Designing an antibody Fv against an HTH arsR-type domain

This site on an HTH arsR-type domain-containing protein from Pseudomonadota poses a problem of mixed chemistry. Acidic and basic side chains crowd together along a loop, flanked by helices and strands that carry both hydrophobic patches and further charges. A binder has to cover the greasy parts without stranding polar groups or forcing like charges together.

All structures and binding effects here are model predictions, so experiments could show something different.

Target: MDEIFSKCDEATKFLKSFSNQNRLIILCCILDQKRNVTEITQLTGLPQASVSNQLALLRENKLIDCEKRHRERLYYIADPRVLEIMQLLHKFFCQ

Starting Fv: VH: QVQLVQSGAEVKKPGASVKVSCKASGYTFTKYFIHWVRQAPGQGLEWMGRIYNKNGSTKYAPRLQDRVTMTRDTSTSTVYMELSSLRSEDTAVYYCARSKLDIGIYFDYWGQGTTVTVSS VL: DVVMTQSPLSLPVTLGQPASISCKSSQSLEMIGGRNYLNWFQQRPGQSPRRLIYEASNRDSGVPDRFSGSGSGTDFTLKISRVEAEDVGVYYCMQYLETPATFGQGTRLEIK

Backbone model:
């Protein structure tokens, strides 16, 4: 019973990362390509500060990461469970 | 059925501009990018840039960014690529192709190509 | 820019024999979850490119099963198990993990 409750806390924390429209849209931008903050900002139309804050939250939870490439940071999906969740969401809502 | 239909062949003089259209049908236009790729005679493929049809956001190849402009018209589901200050080296077949932010949709459909010939 | 290198650039093949085309990238195209952001295209003479393989190994609808893709990371292969006359053309690999999307030089397949 206690192991199940511990896993529920972990699962809930993971799912909360997807319960924000701005984070979902940002994740969509890097599903198929590594992108920097500027391109994500342009594609989403969100303020750059908001994009940067959401990227920091996603990275803190290890769902995404970045790598330095010349003079820019490229963000990418770092947790394969993110890919699975986004595929399910696409199946449910984008069919 | 998904289709990308491009405008017809163009013959231009050096220094002129050309504007090629790509009309999309059979899918939700605003959910996709349109990319432009060109191929000089007997040569490989060169990516020129892309436009996100939802909001018009563009990104161009650095070699071409001073001369290329991409726009879209959501009411006609059409993308336009304009290349200015034409040179003989711009003689090529110009293709449009689509992609999406979602997984697994990258250049699955191409237009038929538009031949642009630049000669004096 | 990610450099894509194909070999061979010219590939004469006897009808009914296998063909193999190598594509190497200057950087890994593999993301977490084992996905590889590489597509293969066929361009028949006088036609626009046609996608054959997406995500390194997935065959597009309507593509004959004699075509297969494999590989991961930086090394990828397109194989044709038995070459037919209709397979004549130029084959391109392309990465789309990073902008700009970049293509290999192309491999011209010819029947000898």
């Amino acid at each position: 019973m206690d192991e199940i409750f511990s896993k529920c806390d972990e699962a809930t924390k993971f799912l909360k990362s997807f319960s924000n429209q701005n984070r979902l849209i940002i994740l969509c931008c890097i599903l198929d390509q590594k992108r920097n903050v500027t391109e994500i900002t342009q594609l989403t139309g969100l303020p750059q500060a908001s994009v940067s804050n959401q990227l920091a939250l996603l990275r803190e939870n290890k769902l995404i990461d970045c790598e330095k490439r010349h003079r820019e940071r490229l963000y990418y999906i770092a947790d394969p469970r993110v890919l699975e969740i986004m595929q399910l969401l696409h199946k449910f809502f984008c069919q | 059925q998904v289709q990308l239909v491009q405008s017809g062949a163009e013959v231009k003089k050096p220094g002129a501009s050309v504007k090629v259209s790509c009309k999309a049908s059979g899918y939700t236009f605003t959910k996709y990018f349109i990319h432009w790729v060109r191929q000089a005679p007997g040569q490989g493929l060169e990516w020129m840039g892309r436009i996100y049809n939802k909001n018009g956001s563009t990104k161009y190849a650095p070699r071409l960014q001073d001369r290329v402009t991409m726009t879209r018209d959501t009411s006609t589901s059409t993308v336009y690529m304009e290349l200015s200050s034409l040179r003989s080296e711009d003689t090529a077949v110009y293709y449009c192709a689509r992609s999406k932010l979602d997984i697994g949709i990258y250049f699955d459909y191409w237009g038929q190509g538009t031949t642009v010939t630049v000669s004096s | 820019d990610v450099v894509m290198t194909q070999s061979p650039l010219s590939l004469p093949v006897t009808l009914g024999q296998p063909a193999s085309i190598s594509c190497k990238s200057s950087q890994s195209l593999e993301m977490i979850g084992g996905r590889n952001y590489l597509n293969w295209f066929q361009q028949r003479p006088g036609q626009s490119p046609r996608r054959l393989i997406y995500e390194a190994s997935n065959r597009d609808s309507g593509v004959p099963d004699r075509f297969s893709g494999s590989g991961s990371g930086t090394d990828f292969t397109l194989k044709i198990s038995r070459v037919e006359a209709e397979d004549v053309g130029v084959y391109y690999c392309m990465q789309y993990l990073e902008t700009p999307a970049t293509f290999g030089q192309g491999t011209r397949l010819e029947i000898k």

Numbering runs sequentially along each chain rather than by an antibody scheme. Each variant is built on and compared with the reference, meaning the best design so far.

1. Heavy-chain Y106D makes the modelled interaction weaker. The tyrosine only grazes target Asp32 and Gln33, and the variant has no reliable pose. Repulsion between the new carboxylate and target Asp32 is a plausible cause.

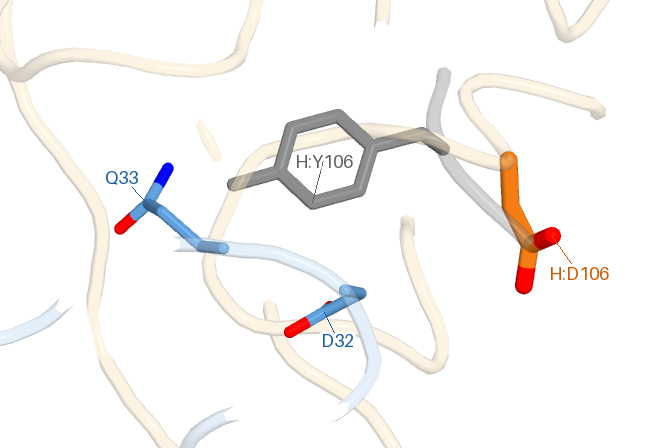
Heavy-chain Y106D laid onto the reference pose near target Asp32 and Gln33, with the old side chain gray, the new one orange and target residues blue. These views use one predicted model apiece and draw its polar contacts as dashes; the discussion ignores those that don't recur across predictions.

2. With heavy-chain K59N/light-chain I32W, the modelled interaction gets weaker. In the reference, the lysine forms a salt bridge with target Glu39, and the isoleucine rests against target Ala78, Asp79 and Pro80. The variant cannot be placed confidently; the lost charge, the added bulk or both could be responsible.

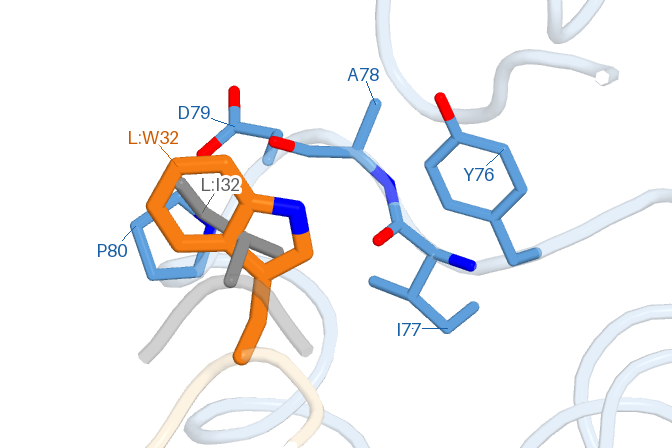
Light-chain I32W beside target Tyr76 through Pro80.

3. Light-chain G33L/Y96K leaves the modelled interaction about the same. Leucine covers target Pro80 and Leu83, where glycine offers almost nothing. Lysine trades the tyrosine's backbone hydrogen bond to target Gln33 for a salt bridge and hydrogen bond with target Asp32. Packing lost elsewhere, on target Gln87 and Leu31, may cancel these gains, and the pair is not kept.

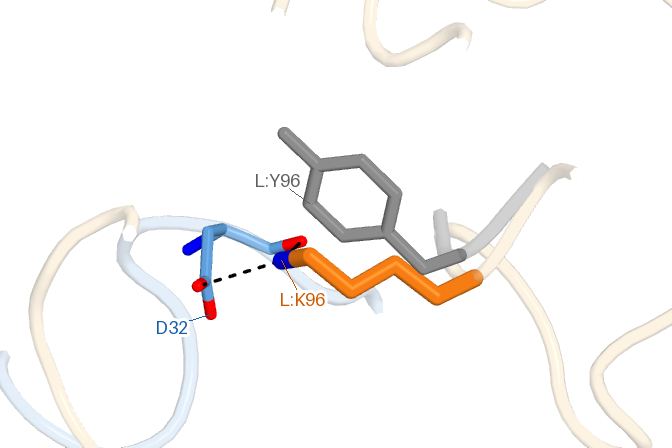
Light-chain Y96K beside target Asp32.

4. The modelled interaction weakens with heavy-chain R50L/L101W. The arginine pairs with target Glu39, despite lying near target Arg35, while the original leucine touches target Cys29. No dependable pose emerges, and removing the salt bridge cannot be separated from possible crowding by tryptophan.

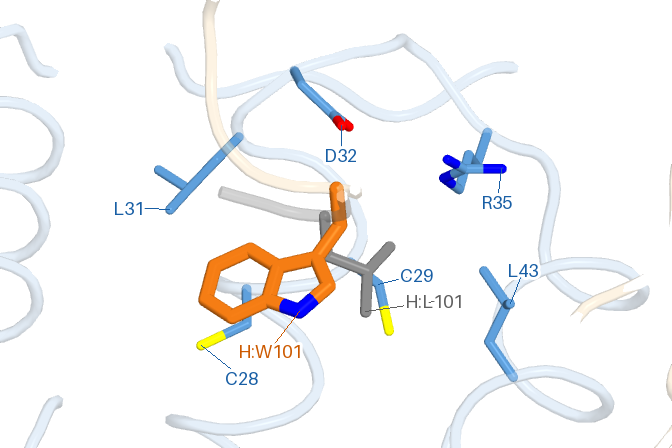
Heavy-chain L101W among target Cys28, Cys29, Leu31 and Leu43.

5. Light-chain M31F gives a weaker modelled interaction. Methionine lies against target Tyr76, whereas the phenylalanine variant has an uncertain pose. A flexible side chain may fit here more easily than a rigid ring.

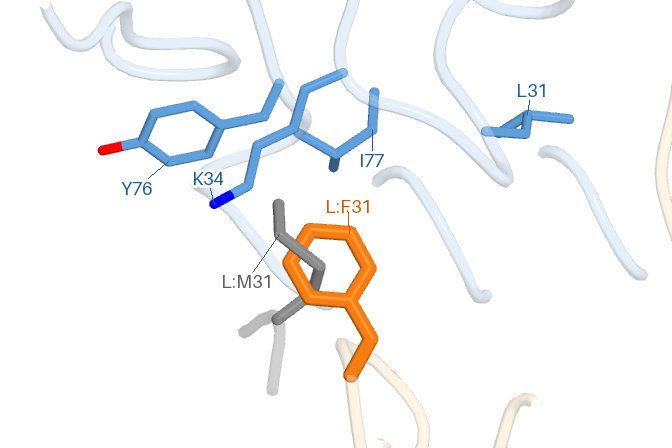
Light-chain M31F near target Leu31, Lys34, Tyr76 and Ile77.

6. Heavy-chain I105Y/light-chain Y37L makes the modelled interaction stronger and becomes the reference. Heavy-chain position 105 has no steady target contact before or after. Light-chain Tyr37 covers target Leu31 and Asp32 and hydrogen-bonds to the former's backbone, while leucine merely brushes target Asp32 and Gln33. Light-chain Glu98 also loses its salt bridge to target Lys34. These contacts do not explain the gain, and neither replacement can be credited alone.

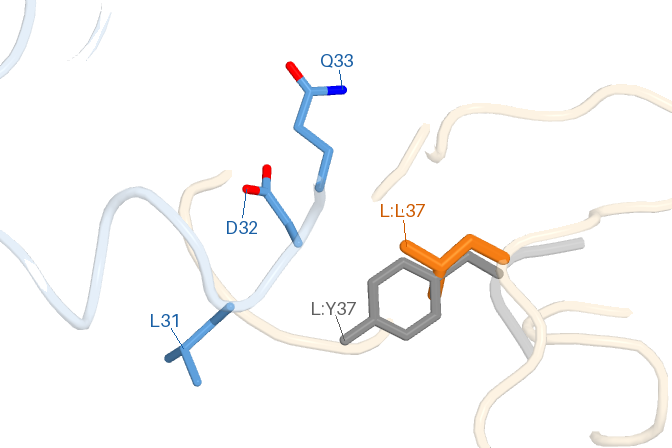
Light-chain Y37L beside target Leu31, Asp32 and Gln33.

7. With light-chain I32A/G33R, the modelled interaction gets stronger, and both replacements carry forward. Alanine keeps the isoleucine's contacts with target Ile77 and Pro80 but not Ala78, and arginine hardly reaches target Pro80. Meanwhile, light-chain Met31 settles against target Gln33, Tyr76 and Ile77, suggesting that the pair helps CDR-L1 sit better as a whole.

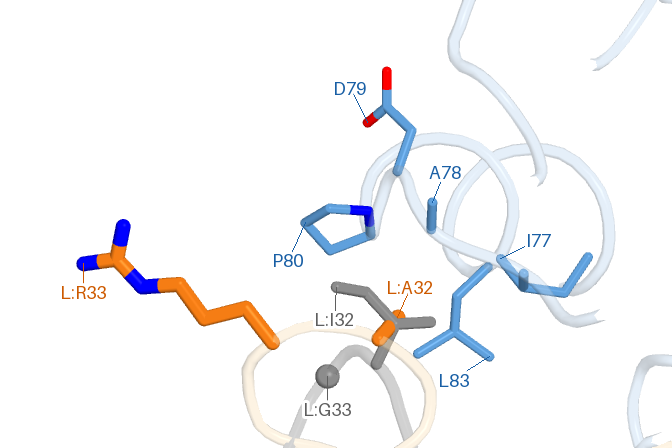
Light-chain I32A/G33R near target Ile77 through Pro80 and Leu83.

8. Heavy-chain I103G/light-chain M31Y weakens the modelled interaction. Tyrosine touches more of the target than methionine does, adding hydrogen bonds to the backbone of target Ile30 and Ile77. Glycine gains a backbone hydrogen bond to target Asp32 but gives up the isoleucine's packing on target Leu83 and Gln87. That loss, a floppier CDR-H3 or the rigid ring may outweigh the new bonds.

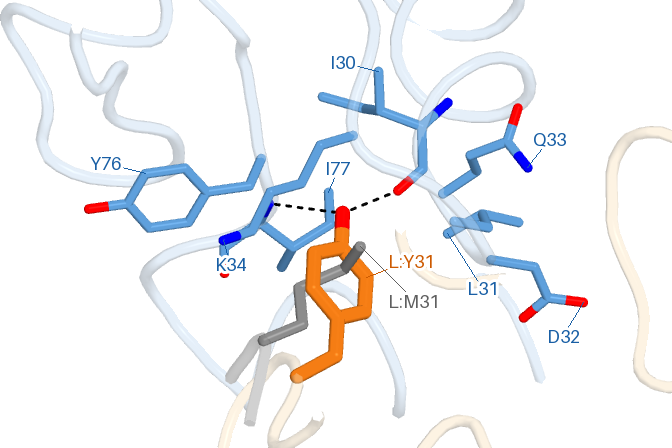
Light-chain M31Y among target Ile30 through Lys34, Tyr76 and Ile77.

9. The modelled interaction is essentially unchanged by light-chain Y96L, so the reference stays. Tyrosine lies against target Asp32 and bonds through its backbone to target Gln33; leucine simply leans on that glutamine. CDR-H3 gains hydrogen bonds to target Asp32 as light-chain Thr99 loses its bond to target Gln33, apparently an even trade.

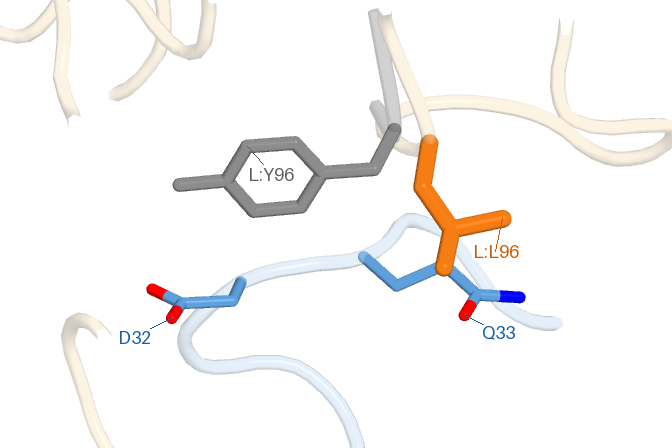
Light-chain Y96L beside target Asp32 and Gln33.

10. Heavy-chain S57F makes the modelled interaction much weaker. Serine sits at the edge of contact with target Gln42 and Leu43, and the variant finds no convincing pose. There is probably too little room for a ring against this helix.

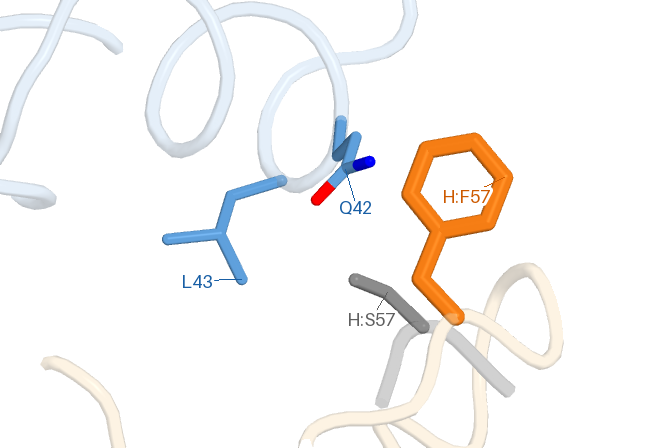
Heavy-chain S57F beside target Gln42 and Leu43.

11. With heavy-chain D102L/light-chain L97K, the modelled interaction gets far weaker. The aspartate rests on target His90, while light-chain Leu97 lies against target Lys34, their backbones hydrogen-bonded. The variant's placement is uncertain, but taking a polar partner from histidine and setting lysine beside lysine could each be costly.

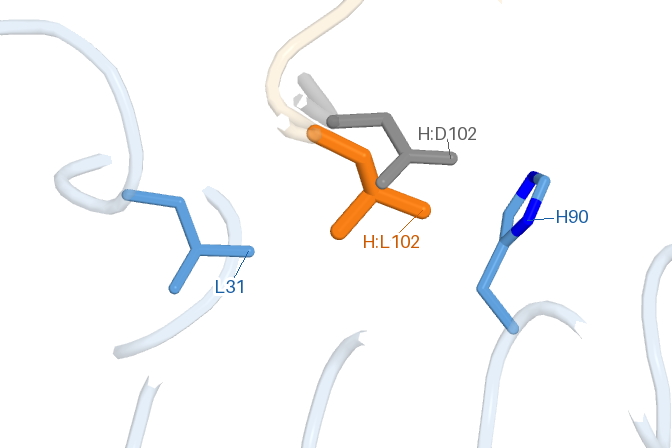
Heavy-chain D102L near target Leu31 and His90.

12. A much weaker modelled interaction follows heavy-chain I103Q/light-chain A32M. The isoleucine covers target Leu83 and Gln87, and the alanine fits against target Ile77 and Pro80. Without a trustworthy pose, the suspects are a polar amide on a partly greasy patch and renewed bulk in CDR-L1.

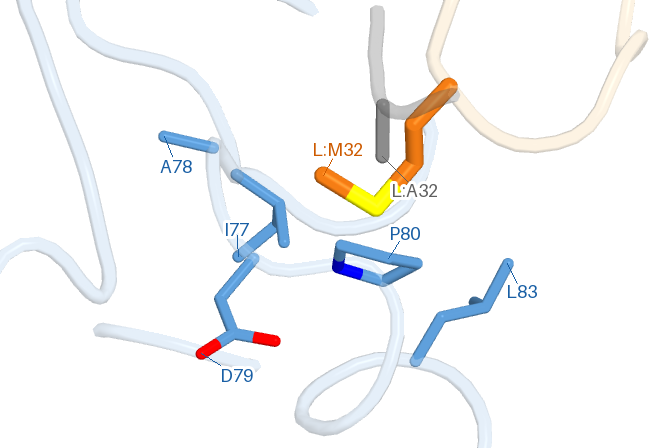
Light-chain A32M near target Ile77 through Pro80 and Leu83.

13. Heavy-chain Y106W strengthens the modelled interaction and joins the reference. Where tyrosine only skims target Asp32 and Gln33, tryptophan packs against both and hydrogen-bonds to the aspartate. The indole offers a broader face and an NH donor, which plausibly suit the acidic spot where aspartate fares poorly in variant 1.

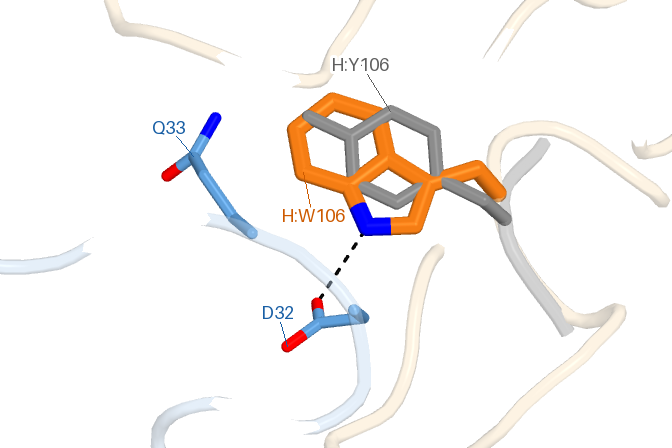
Heavy-chain Y106W beside target Asp32 and Gln33.

14. The modelled interaction gets weaker with heavy-chain F33V/I103P. Valine loses the phenylalanine's contact with target Leu43. Proline keeps target Leu83 but exchanges target Gln87 for Leu31 and Asp32. Heavy-chain Lys59 and Trp106 also lose their respective bonds to target Glu39 and Asp32, so the disturbance appears to spread beyond the replaced positions.

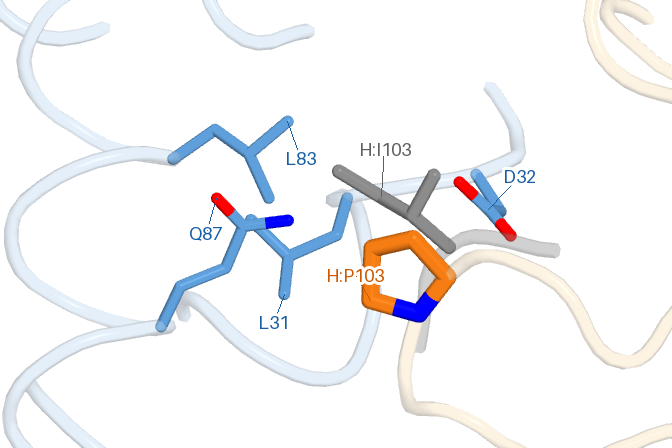
Heavy-chain I103P among target Leu31, Asp32, Leu83 and Gln87.

15. Heavy-chain R50Y/light-chain M31R leaves the modelled interaction far weaker. Tyrosine hydrogen-bonds to target Arg35 and Glu39, but the salt bridge to the latter is gone. The new arginine bonds to the backbone of target Ile30, Leu31 and Asp32, replacing methionine's packing on target Gln33, Lys34 and Tyr76. These hydrogen bonds may not repay the lost ion pair, the lost packing and the cost of stripping water from arginine.

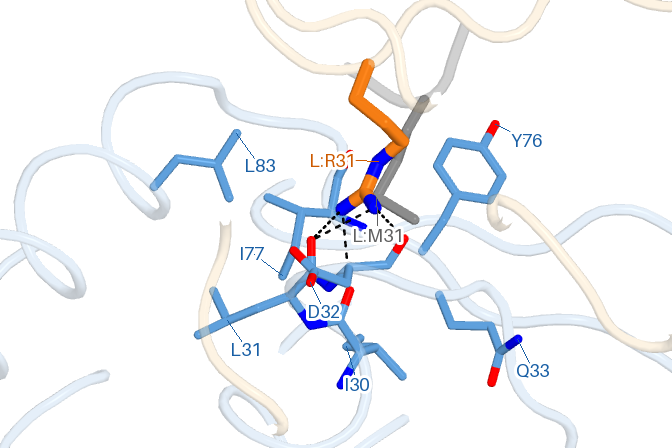
Light-chain M31R near target Ile30 through Gln33, Tyr76 and Ile77.

16. With heavy-chain N55Y/S57D, the modelled interaction weakens. Asparagine hydrogen-bonds to the backbone of target Gln42 and Leu43, whereas tyrosine lies across target Leu43, Thr44 and Gly45. Aspartate touches target Gln42 as serine does. Exposed carbonyls at a helix end generally prefer a donor to a nearby acid, so either replacement could hurt.

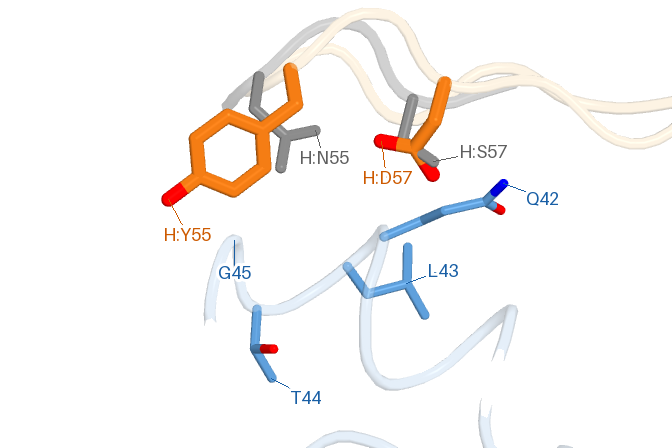
Heavy-chain N55Y/S57D beside target Gln42 through Gly45.

17. Heavy-chain D102E holds the modelled interaction about level and is not carried forward. Glutamate keeps the contact with target His90 and adds a hydrogen bond to it. Either acid seems to serve, with the new bond perhaps offset by the cost of ordering a longer side chain.

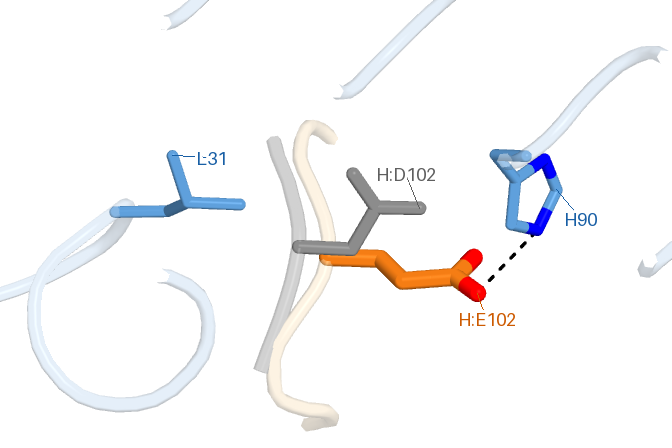
Heavy-chain D102E near target Leu31 and His90.

18. Heavy-chain I103L/light-chain Y96S makes the modelled interaction much weaker. Leucine retains target Gln87 but leaves target Leu83 for Leu31 and His90. Serine preserves the backbone hydrogen bond to target Gln33. Altered branching or the missing ring may matter, but these modest contact changes do not explain so large a drop.

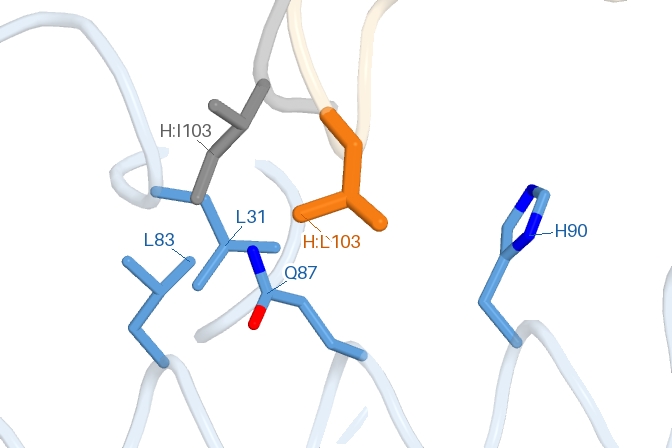
Heavy-chain I103L among target Leu31, Leu83, Gln87 and His90.

The best design overall is variant 13, carrying heavy-chain I105Y/Y106W and light-chain I32A/G33R/Y37L. Its modelled interaction is far stronger than that of the starting Fv, and its interface is predicted with confidence.

Final Fv: VH: QVQLVQSGAEVKKPGASVKVSCKASGYTFTKYFIHWVRQAPGQGLEWMGRIYNKNGSTKYAPRLQDRVTMTRDTSTSTVYMELSSLRSEDTAVYYCARSKLDIGYWFDYWGQGTTVTVSS VL: DVVMTQSPLSLPVTLGQPASISCKSSQSLEMARGRNLLNWFQQRPGQSPRRLIYEASNRDSGVPDRFSGSGSGTDFTLKISRVEAEDVGVYYCMQYLETPATFGQGTRLEIK

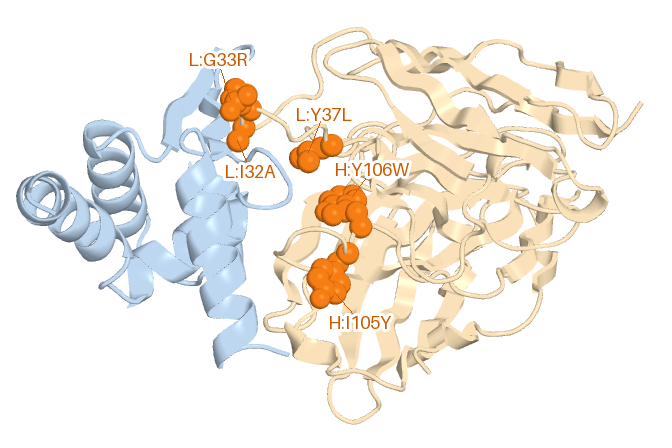
The whole final complex, with the target pale blue, the binder pale orange and side chains that differ from the start as orange spheres.

At the target's central loop, the predictions favor a broad aromatic donor, heavy-chain Trp106, against target Asp32 and Gln33. They also favor flexible, nonpolar light-chain Met31 across target Gln33, Lys34 and Tyr76. CDR-L3 supports these with backbone hydrogen bonds from light-chain Tyr96 and Leu97, although leucine is tolerated in place of that tyrosine. Light-chain Ala32 with Arg33, and heavy-chain Tyr105 with light-chain Leu37, are supported only as pairs.

On the helices, where the evidence comes mostly from paired replacements, the predictions favor positive heavy-chain Arg50 and Lys59 around target Glu39, aromatic heavy-chain Phe33 on target Leu43, and the amide of heavy-chain Asn55 at the nearby backbone. They also prefer hydrophobic, branched heavy-chain Ile103 on target Leu83 and Gln87, with an acid at heavy-chain 102 facing target His90.

They disfavor aspartate at heavy-chain 106, a bulky ring at heavy-chain 57 or light-chain 31, and giving up established packing or salt bridges in exchange for extra hydrogen bonds.